The target is an L,D-TPase catalytic domain-containing protein from Cyanophyceae: MFKYWQTISSVFVTTLFLSAFSGWINLINSDVAIAQTASRSVRNQDIERLKRSGQRWIEIRLRSQRLLAWQGNRLVYAVVVSTGKSATPTPTGIFNIQTKHPTARMQGEDYNVPDVPHVMYYSGNYGIHGAYWHRSFGIPISHGCTNVAPDHAAWLYRWASVGTPVVVR

The starting binder was a nanobody of 118 residues: EVQLVESGGGLVQPGGSLTLSCAASGFTFSFSVMAWYRQAPGKKRELVAAISFDGGTYYMDSVKGRFTISRDNAKNSVYLQMNSLRAEDTAVYYCARIDPYSGPKTSWGQGTLVTVSS

Co-folded model of the target and the binder:
Amino acid sequence: MFKYWQTISSVFVTTLFLSAFSGWINLINSDVAIAQTASRSVRNQDIERLKRSGQRWIEIRLRSQRLLAWQGNRLVYAVVVSTGKSATPTPTGIFNIQTKHPTARMQGEDYNVPDVPHVMYYSGNYGIHGAYWHRSFGIPISHGCTNVAPDHAAWLYRWASVGTPVVVR
Amino acid sequence: EVQLVESGGGLVQPGGSLTLSCAASGFTFSFSVMAWYRQAPGKKRELVAAISFDGGTYYMDSVKGRFTISRDNAKNSVYLQMNSLRAEDTAVYYCARIDPYSGPKTSWGQGTLVTVSS
């Protein structure tokens, strides 16, 4: 049900029929936190399996603020990115691209950005996309998405497909 | 109040060039993201080009290599150089101020018509 945070308002009524024990929890259910992805550890054997598979996959390295595009064990592209700030961190784990959008509006409590280019969502509202409004790549400043300079985002968008694994570590 | 005034539109033959200008006032121009949008008859308004306050640029795929966005912070102006114009570039072009952090709305100019016709 909670595939996109933008549907929360239209689906807000349905979450209340599942529970009568707390009317006050509905405030939490109306917040973006309901759609938030929990972090999970990434094991070395998972990385080695992807490298042996020969498939395309994306690695996001949070400490170094780098995105790496792989074909099996061959590195084909690398860029400096900007991931979530400490207050709104980018969750770790193994995901896959679920949807692709040439453009999308991205909004939350303290941001509203029209026509965000080359958007690829991989977990709820977490995605990889172009960022035309800043050049602070290498610094974790986002609300959880991975911000990529627009020309690099265009390359990634054309290269990756729905189902492409995304590893965040 | 934010004011954005476009100029430079007109009738041009395919393969020709135009320069659009936008004079801005009523906000701190040097800290704003500026953009050009266009709207052709029967189509939705679309982002053509954007320029960040620190000079980074974005172009839609169909205009990349033909159009160049630039800004002059001393004159509070943003420009769109349009080269190698095609019939499909015919539209009303709008200057826009985008504020990704402090407000929900984009500010728009009145638009300037560009017609590419033989």
């Amino acid at each position: 049900m909670f595939k996109y945070w933008q549907t929360i308002s239209s689906v807000f009524v349905t979450t209340l029929f599942l529970s009568a024990f707390s009317g006050w929890i509905n405030l939490i259910n109306s917040d973006v936190a309901i759609a938030q992805t929990a972090s999970r550890s990434v094991r070395n054997q998972d990385i080695e399996r992807l490298k042996r598979s020969g498939q395309r996959w994306i690695e996001i390295r949070l400490r170094s603020q780098r995105l790496l595009a792989w074909q099996g064990n061959r590195l084909v592209y690398a860029v400096v990115v900007s991931t979530g700030k400490s207050a709104t961190p980018t969750p770790t784990g193994i995901f896959n691209i679920q949807t692709k959008h040439p453009t999308a509006r991205m909004q939350g409590e303290d941001y509203n950005v029209p026509d965000v280019p080359h958007v690829m969502y991989y977990s709820g509202n977490y995605g990889i996309h172009g960022a035309y409004w800043h050049r602070s790549f290498g610094i974790p400043i986002s609300h959880g998405c991975t911000n990529v300079a627009p020309d690099h985002a265009a390359w990634l968008y054309r290269w990756a497909s729905v189902g492409t694994p995304v590893v965040v570590r | 109040e934010v004011q954005l005034v476009e100029s430079g539109g007109g009738l041009v033959q395919p393969g020709g060039s135009l320069t659009l200008s936008c004079a801005a006032s009523g906000f701190t121009f040097s800290f704003s993201v500026m953009a050009w949008y266009r709207q052709a008859p029967g189509k939705k308004r679309e982002l053509v080009a954007a320029i960040s306050f620190d000079g980074g640029t974005y172009y839609m795929d169909s205009v990349k290599g033909r159009f160049t966005i630039s800004r002059d912070n001393a004159k509070n102006s943003v420009y769109l150089q349009m080269n190698s114009l095609r019939a499909e570039d015919t539209a009303v072009y709008y200057c826009a101020r985008i504020d990704p952090y402090s407000g929900p709305k984009t500010s728009w100019g009145q638009g300037t018509l560009v017609t590419v016709s033989s």

The site lies mostly on two loop-rich stretches of the target, G108 to H118 and Y132 to S136, with P150 and D151 contributed by a helix. It mixes aromatic rings and prolines with several acidic residues. Numbering is sequential along each chain and follows no antibody scheme. Every structure and every change in binding described here was computed, not measured.

Trial 1, Y58→W in CDR2, was predicted to give a worse binder. Neither the start nor the variant could be placed reliably on the target, so no contacts explain why the larger indole ring fared worse than tyrosine. The start remained the working design.

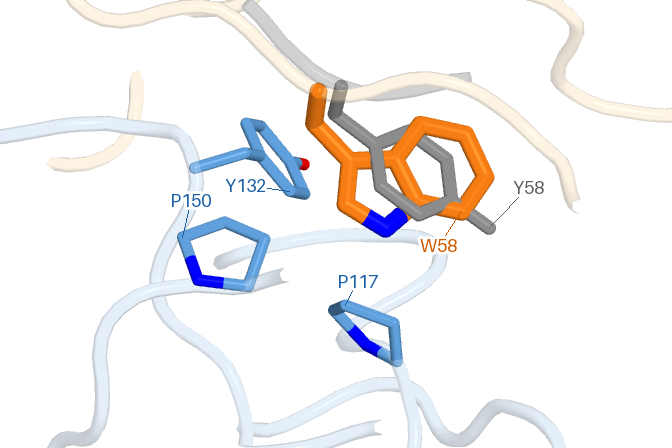
Y58→W beside target P117, Y132 and P150, with the old side chain in gray, the new one in orange and the target's residues in blue. In every panel, a dashed line is a polar contact in that particular model; a bond that most other predictions lack is treated as absent in the text.

In trial 2, I98→A in CDR3 weakened the predicted interaction with the target. The substitution cut a branched hydrophobic side chain down to a methyl group. The binding position was uncertain both before and after, so the loss could not be traced to any contact, and isoleucine stayed.

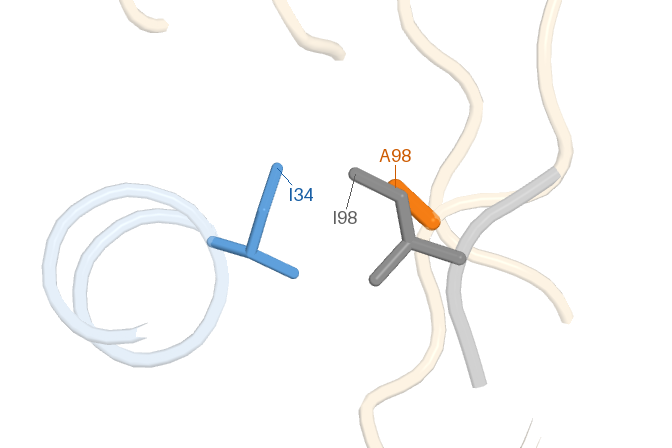
I98→A with target I34, the old binder superimposed on the variant's pose.

The outcome of trial 3, T57→I in CDR2, was a large improvement in predicted engagement. The nanobody now took up a well-defined position on the target, although I57 itself only grazed target P150. So slight a contact hardly explains the gain. Replacing threonine's hydroxyl with hydrocarbon may instead have favored a CDR2 conformation that suits the site. This variant became the working design.

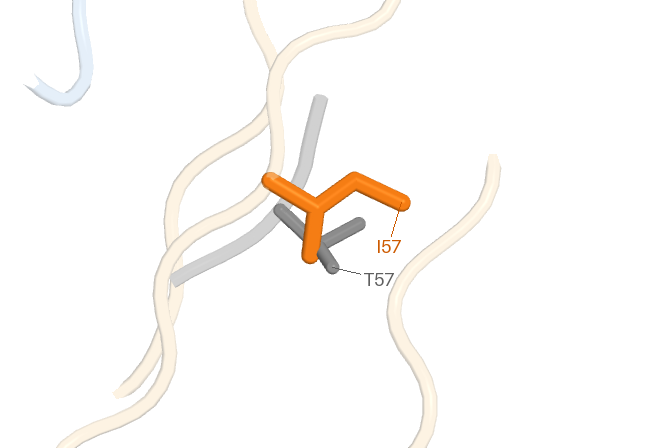
T57→I, with no target residue near enough to be drawn.

For trial 4, F53→P in CDR2, the computed call was better. Phenylalanine had only brushed target W133, and proline did the same, so the aromatic ring had apparently been doing little at the interface. Proline restricts the backbone and may have steadied the turn of the loop, though the contacts do not show this. The substitution was carried forward alongside I57.

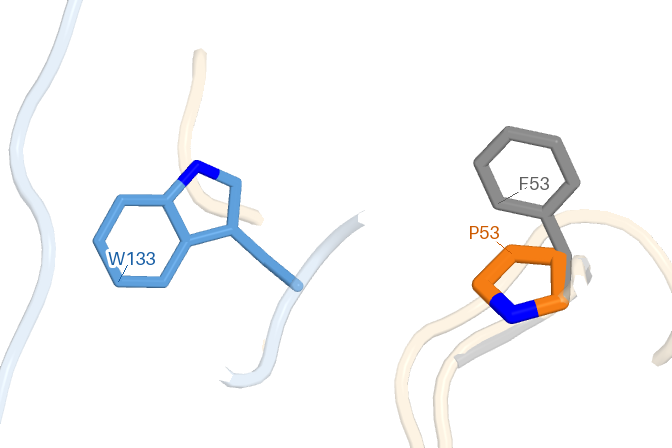
F53→P beside target W133.

Trial 5, P104→G in CDR3, gave what was expected to be a better binder. Proline had made glancing contact with target R105 and N112, and glycine kept only the latter. The gain in contacts came two residues away, where binder S102 formed a main-chain hydrogen bond with the backbone of target D110. Glycine's flexibility plausibly let CDR3 settle more comfortably along that target loop. The working design now carried F53→P/T57→I/P104→G.

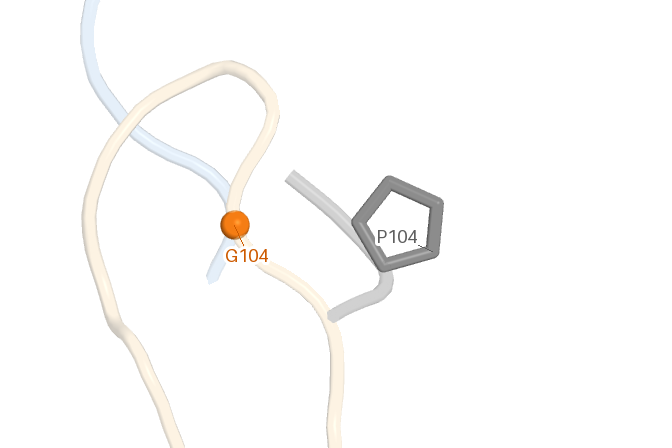
P104→G, the old binder superimposed on the variant's pose, with no target residue near enough to be drawn.

The thing to know about trial 6, S102→P in CDR3, is that it greatly weakened the modelled interaction. Serine had hydrogen-bonded to the backbone of target E109, paired its own backbone with that of D110, and rested against D110 and Y111. With proline, the nanobody no longer had a dependable placement. Proline lacks both a hydroxyl and a backbone NH, and it constrains the chain, any of which could have disrupted this arrangement. Serine was retained.

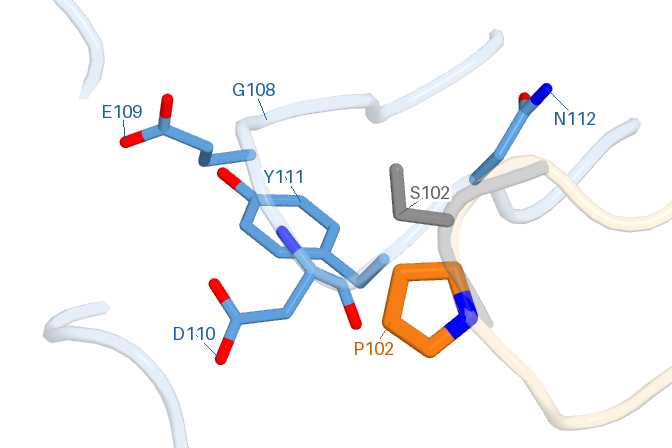
S102→P overlaid on the earlier design's pose, with target G108 through N112.

Trial 7, S102→E, resulted in a loss of predicted engagement and was not kept. Glutamate held no consistent contact with the target, giving up both of serine's hydrogen bonds and its packing. A longer, negatively charged side chain was probably a poor match for a loop that already carries target E109 and D110.

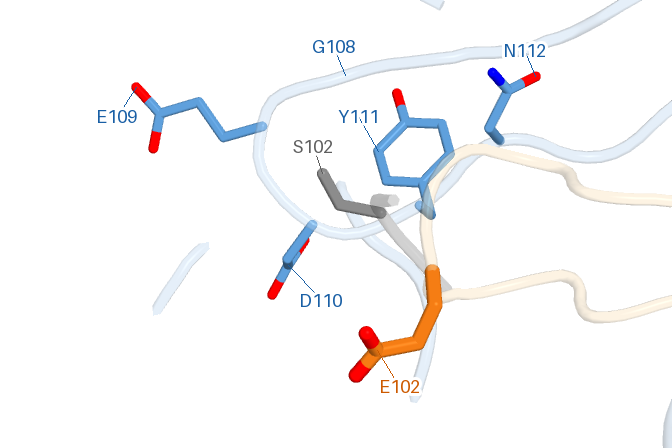
S102→E beside target G108, E109, D110, Y111 and N112.

For trial 8, P100→M in CDR3, the prediction was no real difference. Methionine preserved proline's main-chain hydrogen bond with target N112 and its contact with W133, and also reached target V113. Meanwhile, binder S102 lost its backbone bond to target D110. The gain and loss may have offset each other, or both may have been minor. The working design kept proline.

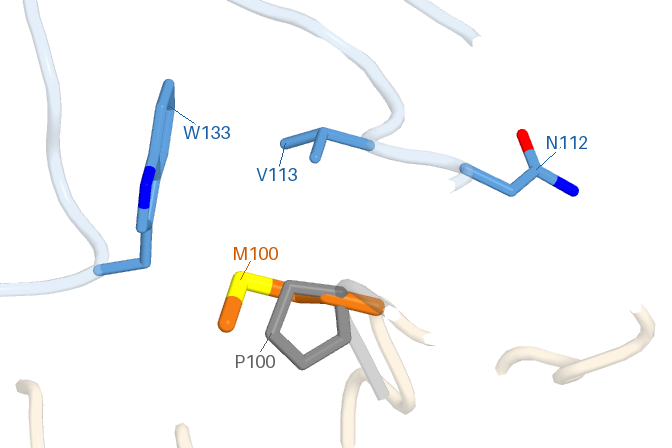
P100→M with target N112, V113 and W133.

Trial 9, Y58→M in CDR2, was modelled as a worse binder. Methionine lay against the same target residues as tyrosine, namely P117, Y132 and P150. A flat aromatic ring generally stacks well on prolines and other rings, and a flexible chain may have fitted this patch less closely. Over in CDR3, binder S102 also lost both hydrogen bonds and its packing against target D110, so part of the cost may have been indirect. Tyrosine stayed.

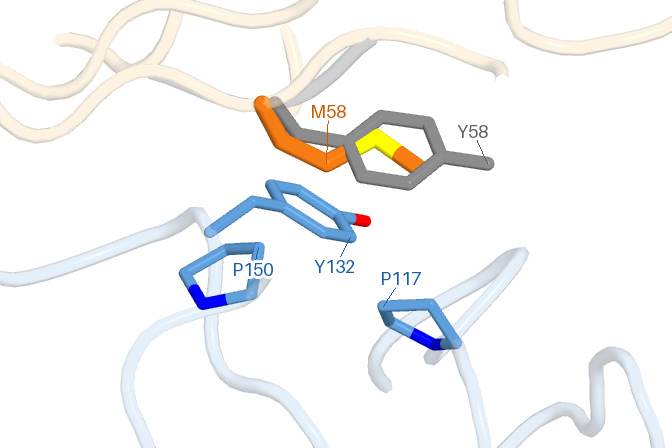
Y58→M among target P117, Y132 and P150.

In trial 10, G56→L in CDR2 weakened the computed interaction. Glycine had only skimmed target Y132 and R135, whereas leucine pressed against both, as well as F137 and P150. The backbone of binder G55 gained a hydrogen bond to target R135, while binder D54 lost its packing against target H134. The broader contact did not pay, perhaps because the turn needed glycine's conformational freedom or because D54 had been displaced. The substitution was dropped.

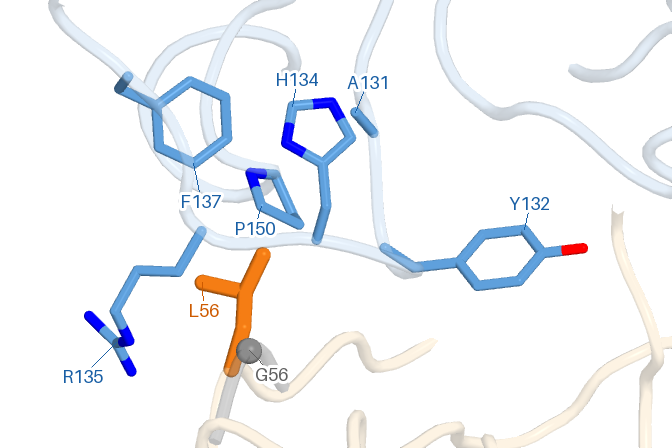
G56→L with target A131, Y132, H134, R135, F137 and P150.

The outcome of trial 11, Y58→K, was a large loss in predicted engagement. Tyrosine had sat against target P117, Y132 and P150, and with lysine there the complex could not be modelled with confidence. Lysine removed the ring, as methionine had, and also brought a charge to a largely nonpolar patch, which likely accounts for the heavier penalty. The working design was unchanged.

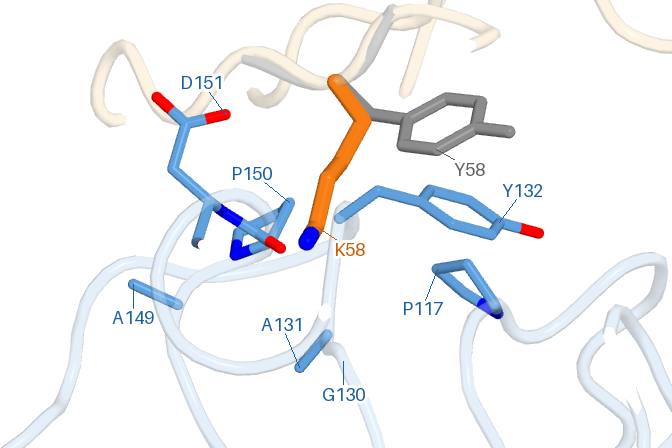
Y58→K overlaid on the earlier design's pose, with target residues including P117, Y132, P150 and D151.

For trial 12, S102→I in CDR3, the computed call was worse. Isoleucine leaned on target E109 and D110 but made neither of serine's hydrogen bonds and lost the contact with Y111. A new salt bridge between binder D61 and target R158 did not rescue it. Taken with proline and glutamate, this suggested that the position needed a small side chain able to hydrogen-bond to the target's backbone. Serine was again retained.

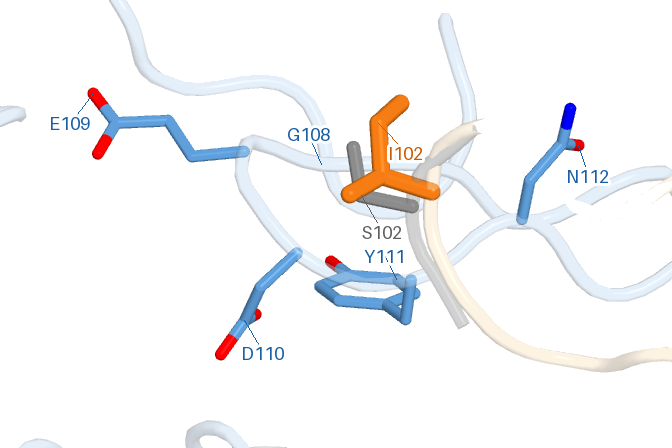
S102→I beside target G108 through N112.

Trial 13, G55→Y in CDR2, was predicted to be roughly neutral. Tyrosine, like glycine, made only marginal contact with target R135, so the added ring found no new partner on the target. Binder S102 lost its backbone bond to target D110, as it had with P100→M, suggesting that this one bond could go at little cost while serine's other contacts held. The working design kept glycine.

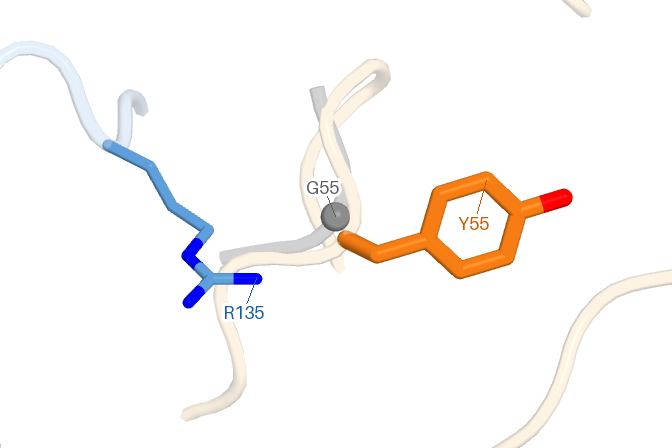
G55→Y near target R135.

The thing to know about trial 14, A50→V in CDR2, is that it sharply weakened the predicted interaction. Both residues sat against target Y132, so the contacts alone do not explain the drop. Crowding is a reasonable inference, since binder Y58 and several other side chains also met that ring and may have left no room for two more methyl groups. Alanine stayed.

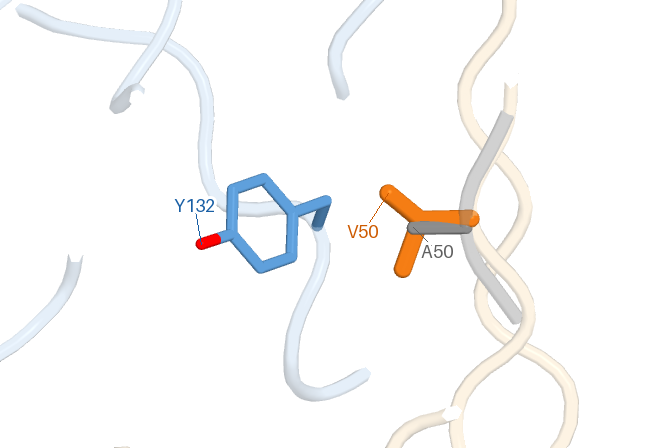
A50→V against target Y132.

Trial 15, I57→Y in CDR2, brought essentially no change in modelled engagement. Isoleucine had grazed target P150, and tyrosine added only equally faint contacts with target Y132 and D151. The salt bridge between binder D61 and target R158 appeared again, without evident benefit. Position 57 seemed to lie at the rim of the interface, where either bulky side chain would serve, and isoleucine was kept.

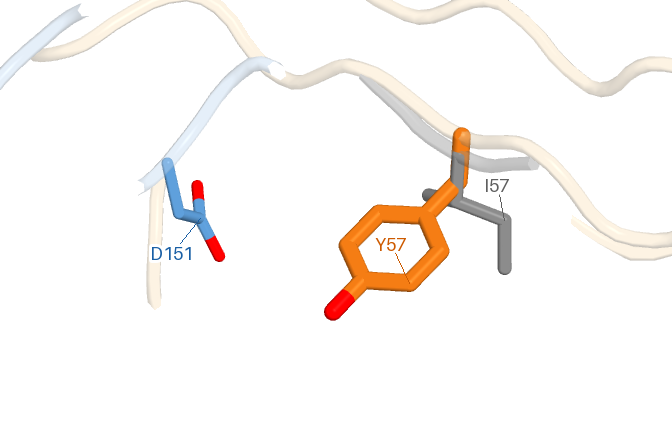
I57→Y near target D151.

For trial 16, I98→L in CDR3, the predicted verdict was worse. Isoleucine had spanned target P114 and Y132, but leucine reached only Y132. Binder S102 also lost both hydrogen bonds and its packing against target D110. Since leucine is the same size and differs in where it branches, isoleucine's shape probably helped both to reach P114 and to position the rest of CDR3. That reading also fits the earlier loss with alanine. The substitution was not carried forward.

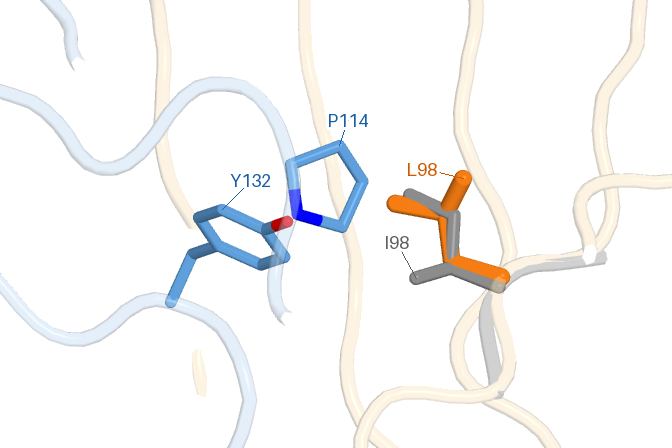
I98→L with target P114 and Y132.

The best design overall was the working design from trial 5, F53→P/T57→I/P104→G, which was predicted to bind far better than the start and had a confidently modelled interface. Its sequence was: EVQLVESGGGLVQPGGSLTLSCAASGFTFSFSVMAWYRQAPGKKRELVAAISPDGGIYYMDSVKGRFTISRDNAKNSVYLQMNSLRAEDTAVYYCARIDPYSGGKTSWGQGTLVTVSS

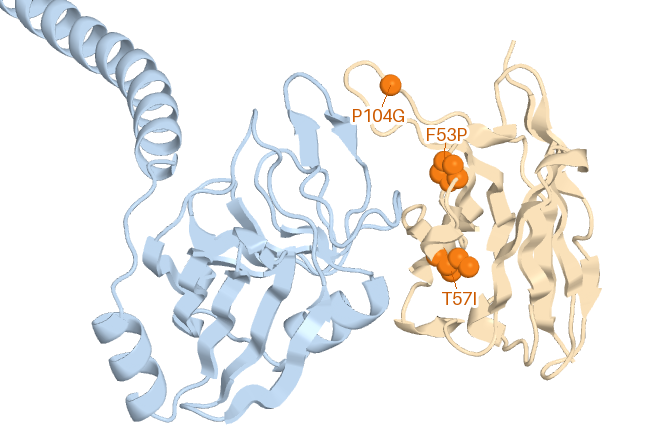
The whole final complex, with the target in pale blue, the binder in pale orange and the side chains that differ from the start as orange spheres.

The predictions favor a binder that surrounds target Y132 with closely fitted, mostly nonpolar side chains. In the best design these were V33, L47, A50, Y58 and I98. Of those tested, position 50 preferred the small alanine, 58 a tyrosine that also met target P117 and P150, and 98 an isoleucine that reached target P114. Binder V33, S52 and P100 covered the neighboring target W133. Three polar contacts completed this region, though none was tested by substitution: binder Y37 hydrogen-bonded to target D115, binder D54 hydrogen-bonded to the backbone of target R135, and binder K64 formed a salt bridge with target D151.

The predictions also favor a CDR3 that follows the target's backbone from E109 to N112, with a main-chain bond from position 100, where proline or methionine served, and serine at 102. Positions with little direct contact mattered too, possibly through loop shape, with proline preferred at 53, isoleucine or tyrosine at 57, and glycine at 104. The changes to avoid on the binder are added bulk at 50 or 56, a smaller or differently branched side chain at 98, the replacement of serine at 102, especially by proline, and the replacement of tyrosine at 58, especially by lysine.